# Design review: a minibinder against a Hirschia regulator of ribonuclease activity B domain-containing protein

Target sequence: MFNYPDDFDGEMLGHIRDDGSDMDQPMVIDFAIDAHPENIAEKVAAACKTQLATKGYQVEIIEPDPEDPEDDRWSVYCSIHMIPVYEEIVQIQQELHAIAEPLGGAADGWGTYGNAPENN

Starting minibinder: PKSIEDYTDEEFEELIEEFEELLEELGTKKYELSRKERRHLVRRAVRIGKKIYEIARARGEKMSIEEFKEYIMEKASEKGVPLQWLLNELQKL

Modelled complex:
């Protein structure tokens, strides 16, 4: 059984494990960056594409929800197929924050669908 | 934006119903949602949940914000929502 630190990233990992994922196998992890408004999202996404070009990330800009008039925030997601190792997840968030902060963005956590079979 | 004290009982019940419908959608579609759809539903669900909490507090409920986060997590679990999806937004409350 994996033992995780008692912090937010550790709590996330615990829930992913308890939801049925195999924590020894890779999964697609989505790292979020708050990058509002649209022009900031475009700058952050371009910087991520350039600085992470050889590391296997998929970079996506996500616009505010058009069906929610109170959602006015843009985001950038950097997604990578990786084994969910606590120390790497912490380091990636720090790296993304360092890319985003000078441009007006901020690292905004992470998530995953996990790697459990869909038809349980 | 509507002030917390201006919600009628009917409007408050409509918020609760919408919140529950969003959690149900997250749970039933968890294998079909795109990254964008997941972000939008989660952010909306948590925002409406916070509004429900604020209205309940204005009406005399004594629940702390941390107890409310646990309530949201329990309701989400009942609907089959992967709890890791909510944690990012809940920690911002």
């Amino acid at each position: 059984m994996f033992n995780y630190p008692d912090d937010f990233d550790g709590e996330m990992l615990g829930h992913i494990r308890d939801d049925g994922s195999d924590m020894d196998q890779p999964m697609v992890i989505d790292f979020a960056i708050d990058a509002h408004p649209e022009n900031i999202a475009e700058k952050v996404a371009a910087a991520c594409k350039t600085q992470l070009a050889t590391k296997g990330y998929q970079v996506e800009i996500i616009e505010p929800d058009p069906e929610d008039p109170e959602d006015d925030r843009w985001s950038v997601y950097c997604s990578i197929h990786m084994i969910p190792v606590y120390e790497e997840i912490v380091q990636i968030q720090q790296e993304l924050h360092a890319i985003a902060e000078p441009l007006g963005g901020a690292a905004d956590g992470w998530g995953t669908y996990g790697n459990a079979p869909e038809n349980n | 934006p509507k002030s917390i004290e201006d919600y009628t009982d009917e409007e408050f019940e409509e918020l609760i119903e919408e919140f529950e419908e969003l959690l149900e959608e997250l749970g039933t579609k968890k294998y079909e949602l795109s990254r964008k759809e997941r972000r939008h539903l989660v952010r909306r669900a948590v925002r409406i949940g916070k509004k429900i909490y604020e209205i309940a507090r204005a009406r005399g409920e004594k629940m702390s914000i941390e107890e409310f986060k646990e309530y949201i997590m329990e309701k989400a679990s009942e609907k089959g929502v992967p709890l890791q999806w909510l944690l990012n937004e809940l920690q911002k409350l």

All structures and binding effects described here come from computation, and none has been measured.

## The Tyr113 loop and the acidic face

Step 1 changes binder tryptophan 85 to valine in helix 4, where the tryptophan rests on target Tyr113 and hydrogen-bonds to the backbone of target Thr112. Computed binding goes up, and this design becomes the baseline. Valine keeps only the Tyr113 contact, while binder Arg39 gains salt bridges to target Asp30 and Glu60. The smaller side chain may let the binder settle differently.

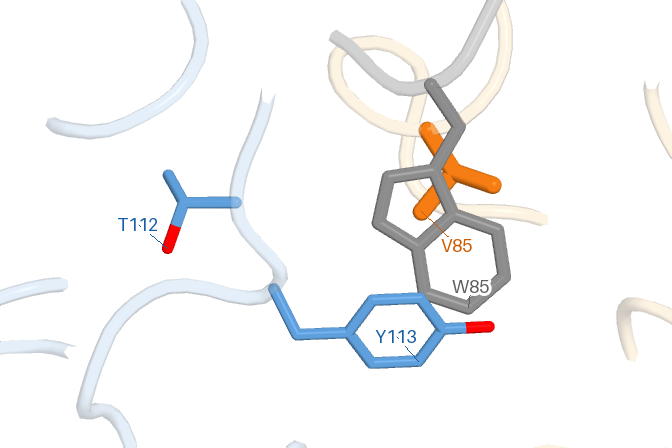
Tryptophan 85 to valine beside target Thr112 and Tyr113, with the old side chain gray, the new one orange and target residues blue. The close-ups each come from a single predicted structure, whose polar contacts are dashed; the text goes by what most predictions agree on, which may be fewer bonds.

Step 2 changes binder arginine 38 to tyrosine, arginine 44 to lysine and asparagine 88 to alanine. On the target, the first touches Tyr113, the second Glu67 and Asp68, and the third Phe8 and the Asp108–Trp110 strand. The design ranks worse and is dropped. Tyrosine and lysine stay in contact without the arginines' hydrogen bonds, and alanine hardly reaches the target. Losing asparagine's bonds to the strand backbone is one plausible cause.

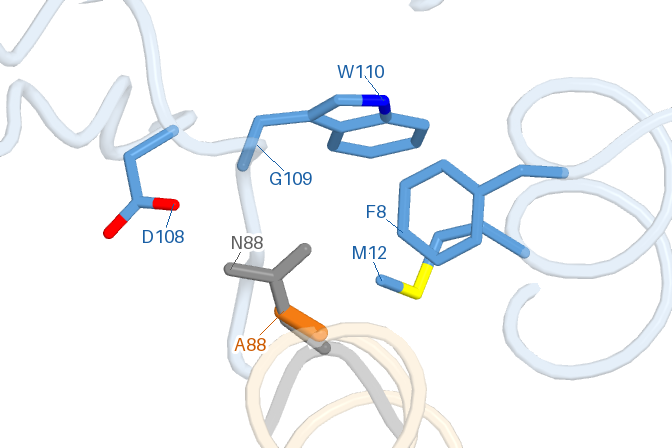
Asparagine 88 to alanine, with target Phe8, Asp108 and Trp110.

Step 3 combines binder arginine 39 to tyrosine, glutamine 84 to valine and asparagine 88 to tryptophan. The arginine pairs with target Asp30 and Glu60, the glutamine meets Ile16 and Asp19, and the asparagine holds the Asp108 strand. Predicted affinity is about the same, so the baseline stays. Tyrosine hydrogen-bonds to target Asp30, valine lies against Met12 and Ile16, and tryptophan preserves the Phe8 contact and Asp108 backbone bond. Position 88 apparently accepts bulk when those contacts survive.

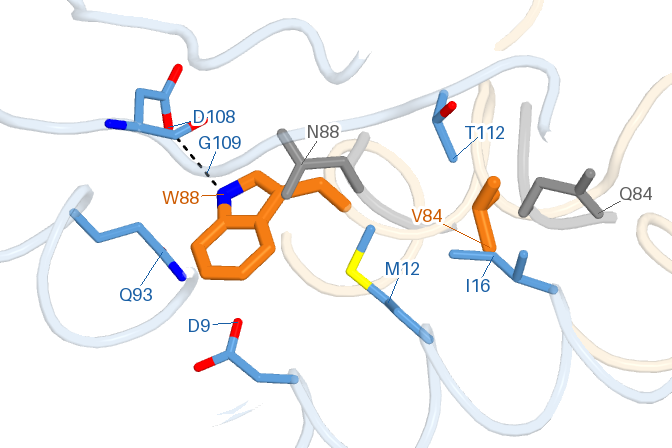
Asparagine 88 to tryptophan and glutamine 84 to valine, with target Met12, Ile16 and Asp108.

Step 4 changes binder lysine 30 to alanine, lysine 36 to arginine and arginine 47 to lysine. Their target partners are Tyr113 for the first, Ile62 and Glu63 for the second, and Asp68 and Glu70 for the third. The predicted effect is roughly neutral, and nothing is kept. Alanine still meets target Tyr113, the new arginine adds a salt bridge to Glu60, and the new lysine holds Asp68 but loses Glu70. Conserving helix 2's positive charge may explain the tolerance.

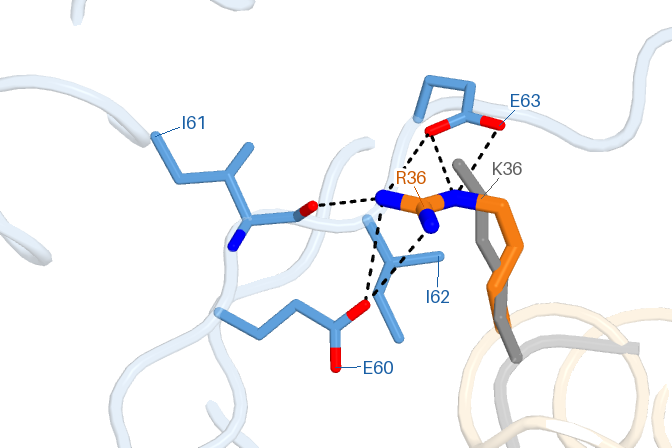
Lysine 36 to arginine, with target Glu60 through Glu63.

Step 5 changes binder lysine 30 to phenylalanine, arginine 35 to tyrosine and glutamate 89 to serine. The lysine touches target Tyr113, the arginine Val28 and Asp30, and the glutamate Arg73. Computed binding goes down sharply, and the baseline stands. Phenylalanine stays on target Tyr113, but tyrosine only grazes Val28 and Glu60, and serine finds no stable partner. The lost salt bridges to target Asp30 and Arg73, or a poorly fitting ring, could each contribute.

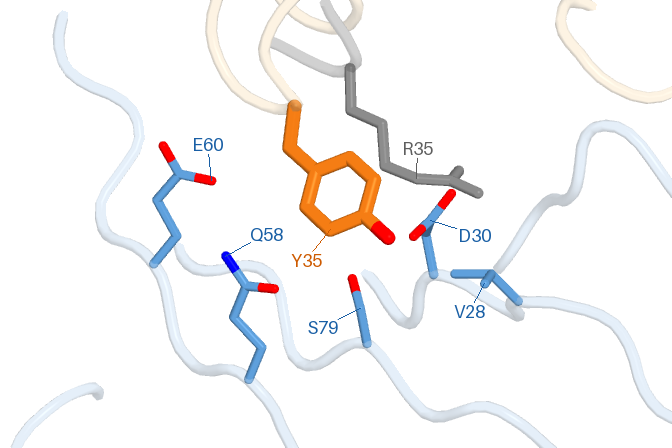
Arginine 35 to tyrosine, with target Val28, Asp30 and Glu60.

Step 6 makes one substitution, binder glutamine 84 to histidine, at a site touching target Ile16 and hydrogen-bonding to Asp19. The ranking is essentially unchanged, and glutamine stays. Histidine adds contacts with target His15 and Tyr113 and bonds to the Thr112 backbone. Losses elsewhere, around target Arg73, may offset these gains.

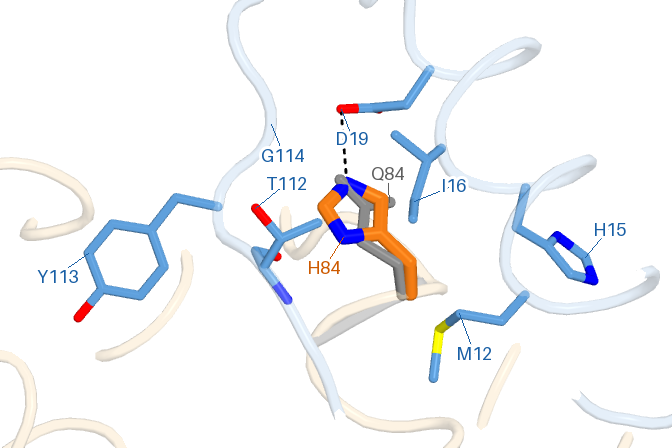
Glutamine 84 to histidine, with target His15, Ile16, Asp19 and Thr112.

## The target's strands and the Phe8 helix

Step 7 changes binder lysine 30 to arginine, arginine 39 to tyrosine and histidine 40 to glutamine. The lysine rests on target Tyr113, the arginine bridges Asp30 and Glu60 across Ile62 and Tyr77, and the histidine meets Asp65 and the Glu63 backbone. The predicted effect is positive, and all three enter the baseline.

Positions 30 and 40 keep their partners. Binder Tyr39 covers target Ile62 and Tyr77 and hydrogen-bonds to Asp30, while binder Arg35 takes over target Glu60 and bonds to Ser79. A ring with a polar tip seems suited to this mixed surface, but the same tyrosine appears in step 3 without a net gain, so it cannot take sole credit.

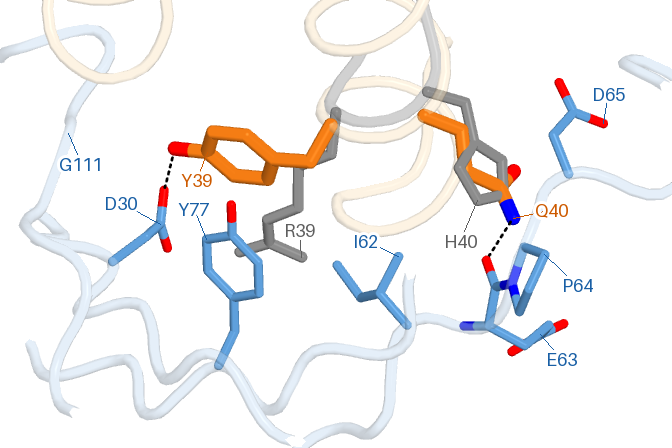
Arginine 39 to tyrosine and histidine 40 to glutamine, with target Asp30, Ile62, Glu63 and Tyr77.

Step 8 changes binder lysine 92 to methionine in helix 4. The lysine forms a salt bridge with target Asp108 while lying near the positive Arg73. Predicted affinity is lower, so lysine stays. Methionine only brushes those two residues. Because the substitution stands alone, it suggests that the salt bridge is worth more than the nearby repulsion costs.

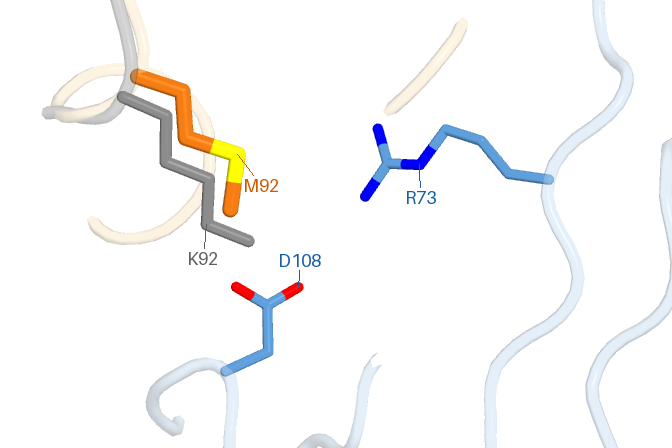
Lysine 92 to methionine, with target Arg73 and Asp108.

Step 9 changes binder leucine 87 to methionine, asparagine 88 to tyrosine and lysine 92 to histidine. The leucine lies along target Phe8, Glu11, Met12 and His15, the asparagine bonds to the Asp108 and Trp110 backbone, and the lysine pairs with Asp108. The design ranks far worse and is set aside. Methionine keeps leucine's partners, but tyrosine turns toward target Ala32 and Tyr77, leaving Phe8 and the backbone bonds. Histidine offers target Asp108 a hydrogen bond in place of a salt bridge. These last two changes are the likelier causes.

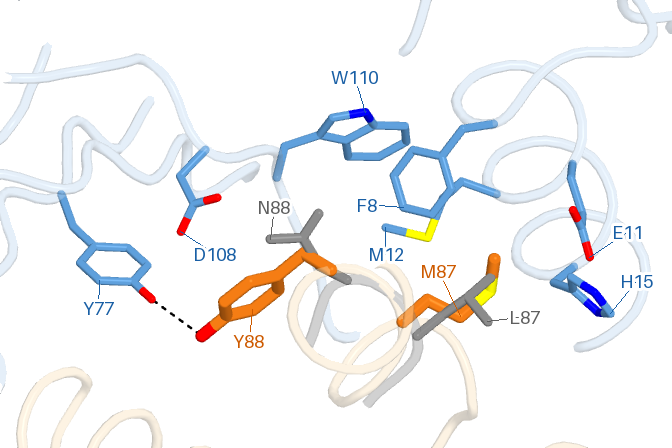
Asparagine 88 to tyrosine and leucine 87 to methionine, with target Phe8, Met12, Tyr77 and Trp110.

## Helix 2 along the acidic strand and loop

Step 10 changes binder arginine 30 to lysine, lysine 36 to phenylalanine and arginine 44 to glutamine. The first touches target Tyr113, the second lies over Glu60 and Ile62 and pairs with Glu63, and the third meets Asp68. The predicted effect is strongly negative, and none is adopted. Phenylalanine retains only target Ile62, and the other two make marginal contact. Removing positive charge opposite so acidic a surface probably hurts.

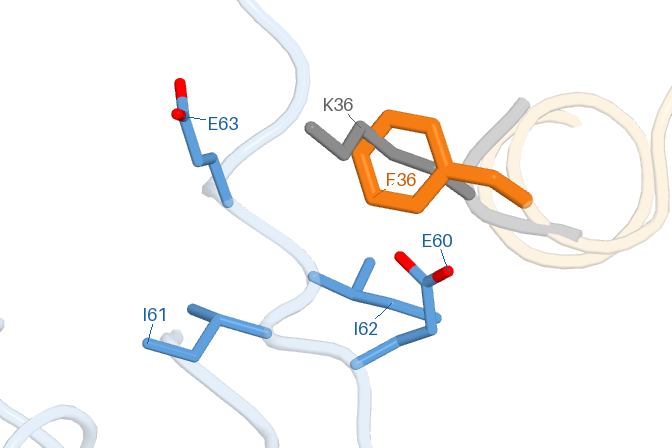
Lysine 36 to phenylalanine, with target Glu60, Ile62 and Glu63.

Step 11 changes binder arginine 35 to methionine. The arginine makes salt bridges with target Asp30 and Glu60 and hydrogen bonds with Gln58 and Ser79. Computed binding holds about level, and the baseline keeps arginine. Methionine lies against target Asp30, Glu60 and Tyr77. Its packing apparently compensates for the polar network, perhaps because charged groups pay a price for shedding water.

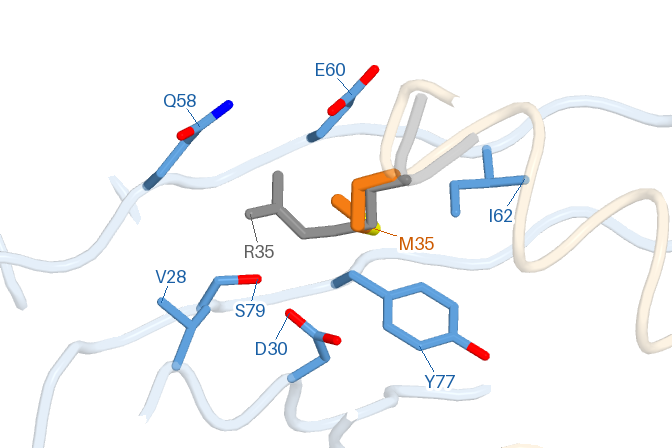
Arginine 35 to methionine, with target Asp30, Glu60, Tyr77 and Ser79.

Step 12 changes binder arginine 44 to histidine, where the arginine leans on target Asp68. The design ranks about the same and is not carried forward. Histidine makes the same contact. With no salt bridge here to lose, a full positive charge seems unnecessary.

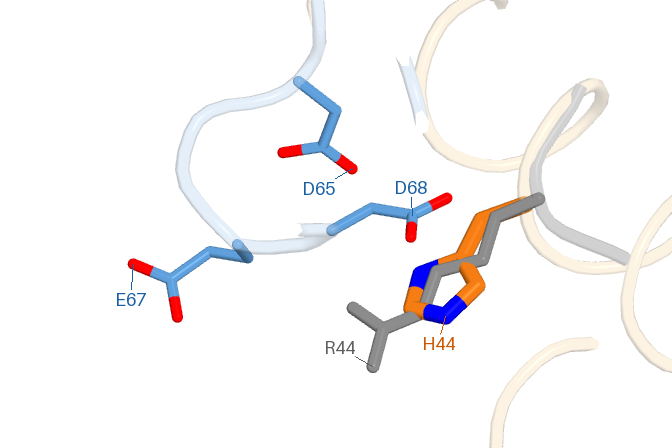
Arginine 44 to histidine, with target Asp65, Glu67 and Asp68.

Step 13 changes binder leucine 26 to aspartate, arginine 47 to histidine and glutamine 91 to methionine. The leucine's backbone bonds to target Tyr113, the arginine bridges Asp68 and Glu70, and the glutamine rests on Phe8. Predicted affinity is much lower, leaving the baseline in place. Methionine keeps target Phe8, but aspartate and histidine almost lose their partners, and binder Arg30 and Tyr31 in helix 1 lose contacts too. Both the broken salt bridges and a new negative charge facing an acidic target could be responsible.

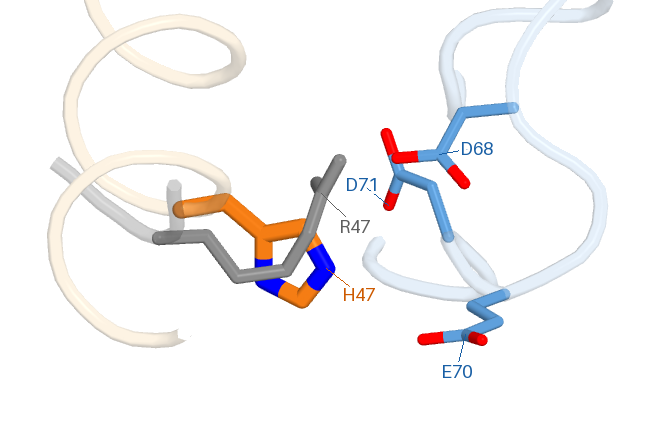
Arginine 47 to histidine, with target Asp68, Glu70 and Asp71.

Step 14 changes binder arginine 30 to lysine, tyrosine 39 to lysine and glutamine 40 to asparagine. The arginine touches target Tyr113, the tyrosine Asp30, Ile62 and Tyr77, and the glutamine Asp65 and the Glu63 backbone. Computed binding goes down, and the substitutions are discarded. The new residues keep only target Tyr113, Tyr77 and Asp65, respectively. Extra positive charge seemingly cannot make up for the lost packing and hydrogen bonds.

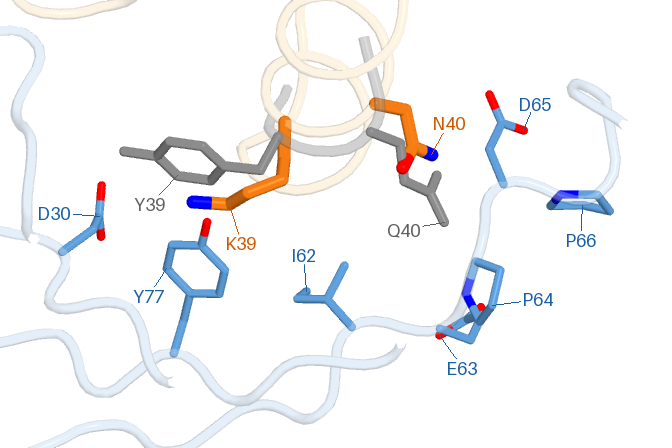
Tyrosine 39 to lysine and glutamine 40 to asparagine, with target Asp30, Ile62, Glu63 and Tyr77.

## The contact faces of helices 4 and 2

Step 15 changes binder proline 1 to serine, leucine 83 to proline and glutamine 91 to arginine. The proline has no lasting contact, the leucine skims target His15, and the glutamine rests on Phe8. Predicted affinity is higher, and this becomes the baseline. Serine remains free, the new proline grazes target Asp19, and arginine stays on Phe8. Binder Met73 gains target His15, and binder Gln84 gains target Met12. The contacts do not clearly explain the result, though proline may suit the start of helix 4 and arginine the target's overall negative charge.

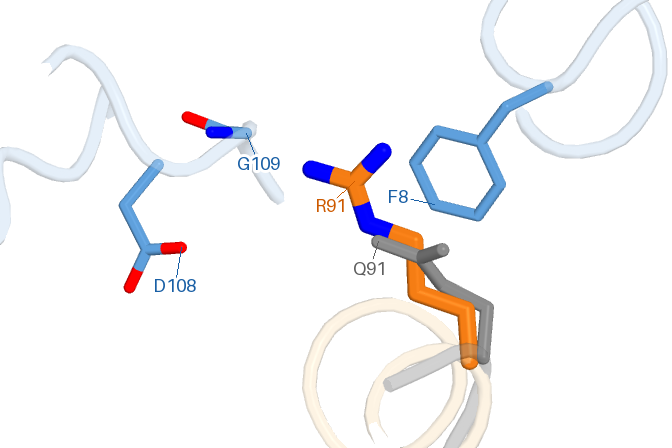
Glutamine 91 to arginine, with target Phe8, Asp108 and Gly109.

Step 16 changes binder arginine 35 to tyrosine, arginine 43 to glutamate and arginine 47 to lysine. The first pairs with target Asp30 and Glu60, the second with Asp71 while lying close to Arg73, and the third with Asp68 and Glu70. The design ranks worse and is not kept. Tyrosine meets target Val28, Gln58 and Ser79, glutamate pairs with Arg73, and lysine bridges Asp65, Asp68 and Asp71. Binder positions 40 and 43 both lose their bonds to the target Glu63 backbone. Relieving a local repulsion may not repay an added acid beside this loop, and the tyrosine may also contribute.

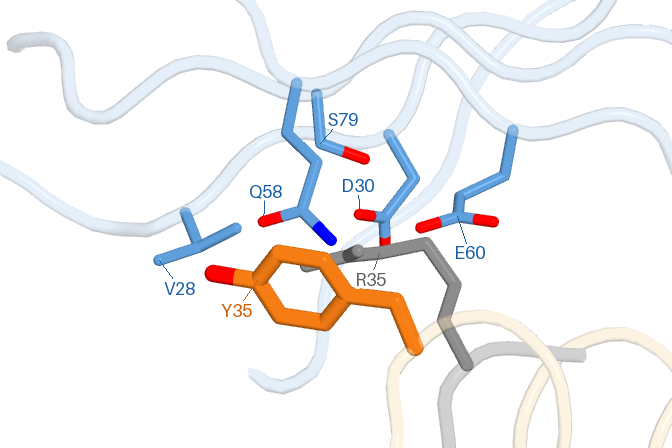
Arginine 35 to tyrosine, with target Val28, Gln58 and Ser79.

Step 17 changes binder tyrosine 39 to asparagine, glutamine 84 to tryptophan and asparagine 88 to leucine. The tyrosine covers target Asp30, Ile62 and Tyr77; the glutamine meets Met12, Ile16, Thr112 and Tyr113; and the asparagine holds Phe8 and the Asp108 strand. The predicted effect is large and negative, so the baseline stands. Tryptophan spreads more widely over the target helix, but position 39 keeps only target Tyr77 and position 88 only Gly109. Those losses probably outweigh anything the larger ring adds.

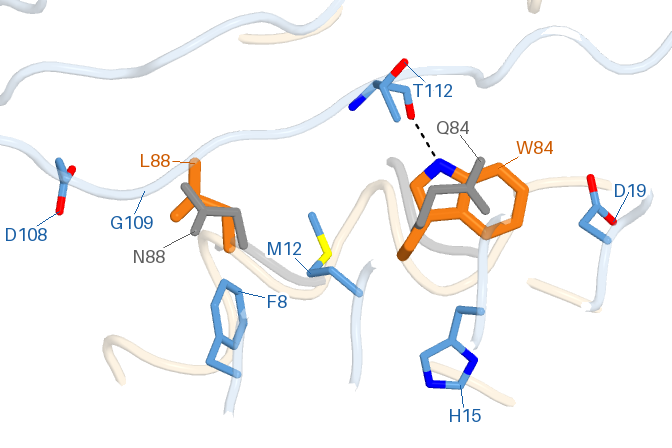
Glutamine 84 to tryptophan and asparagine 88 to leucine, with target Phe8, Met12, Gly109 and Thr112.

## The whole interface

The best design comes from step 15 and ranks far better than the start in predicted binding. It carries the substitutions of steps 1, 7 and 15, giving binder Ser1, Arg30, Tyr39, Gln40, Pro83, Val85 and Arg91.

Final sequence: SKSIEDYTDEEFEELIEEFEELLEELGTKRYELSRKERYQLVRRAVRIGKKIYEIARARGEKMSIEEFKEYIMEKASEKGVPPQVLLNELRKL

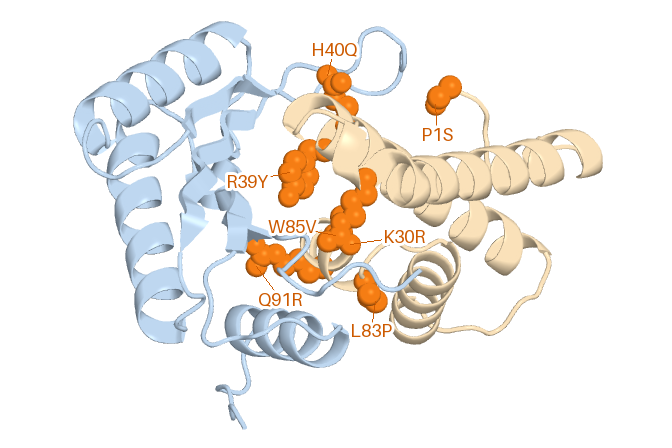
The final complex, with the target pale blue, the binder pale orange and side chains that differ from the start as orange spheres.

The predictions favor a positively charged helix 2, with binder Lys36, Arg43, Arg47 and Lys51 facing the target's acidic stretch from Glu63 to Asp71. At binder position 39 they favor a side chain such as tyrosine that covers target Ile62 and Tyr77 while bonding to Asp30. Position 40 is best able to help when it reaches the target Glu63 backbone, as glutamine does in the model. Position 35 accepts long, flexible arginine or methionine, and position 44 tolerates histidine.

On helix 4, the favored pattern is a compact Val85 against target Tyr113, binder Leu87 along the target's Phe8 helix, and binder Lys92 paired with target Asp108. Position 88 fares best with a residue such as asparagine that touches target Phe8 and donates a hydrogen bond to the Asp108 backbone.

Lower predicted affinity accompanies tyrosine at binder position 35, lysine or asparagine at 39, acids at 26 or 43, loss of charge at 36, 47 or 92, and alanine, leucine or tyrosine at 88. Among the gains and losses, only valine at 85 and methionine at 92 are tested alone, so the other preferences remain inferences from combined substitutions.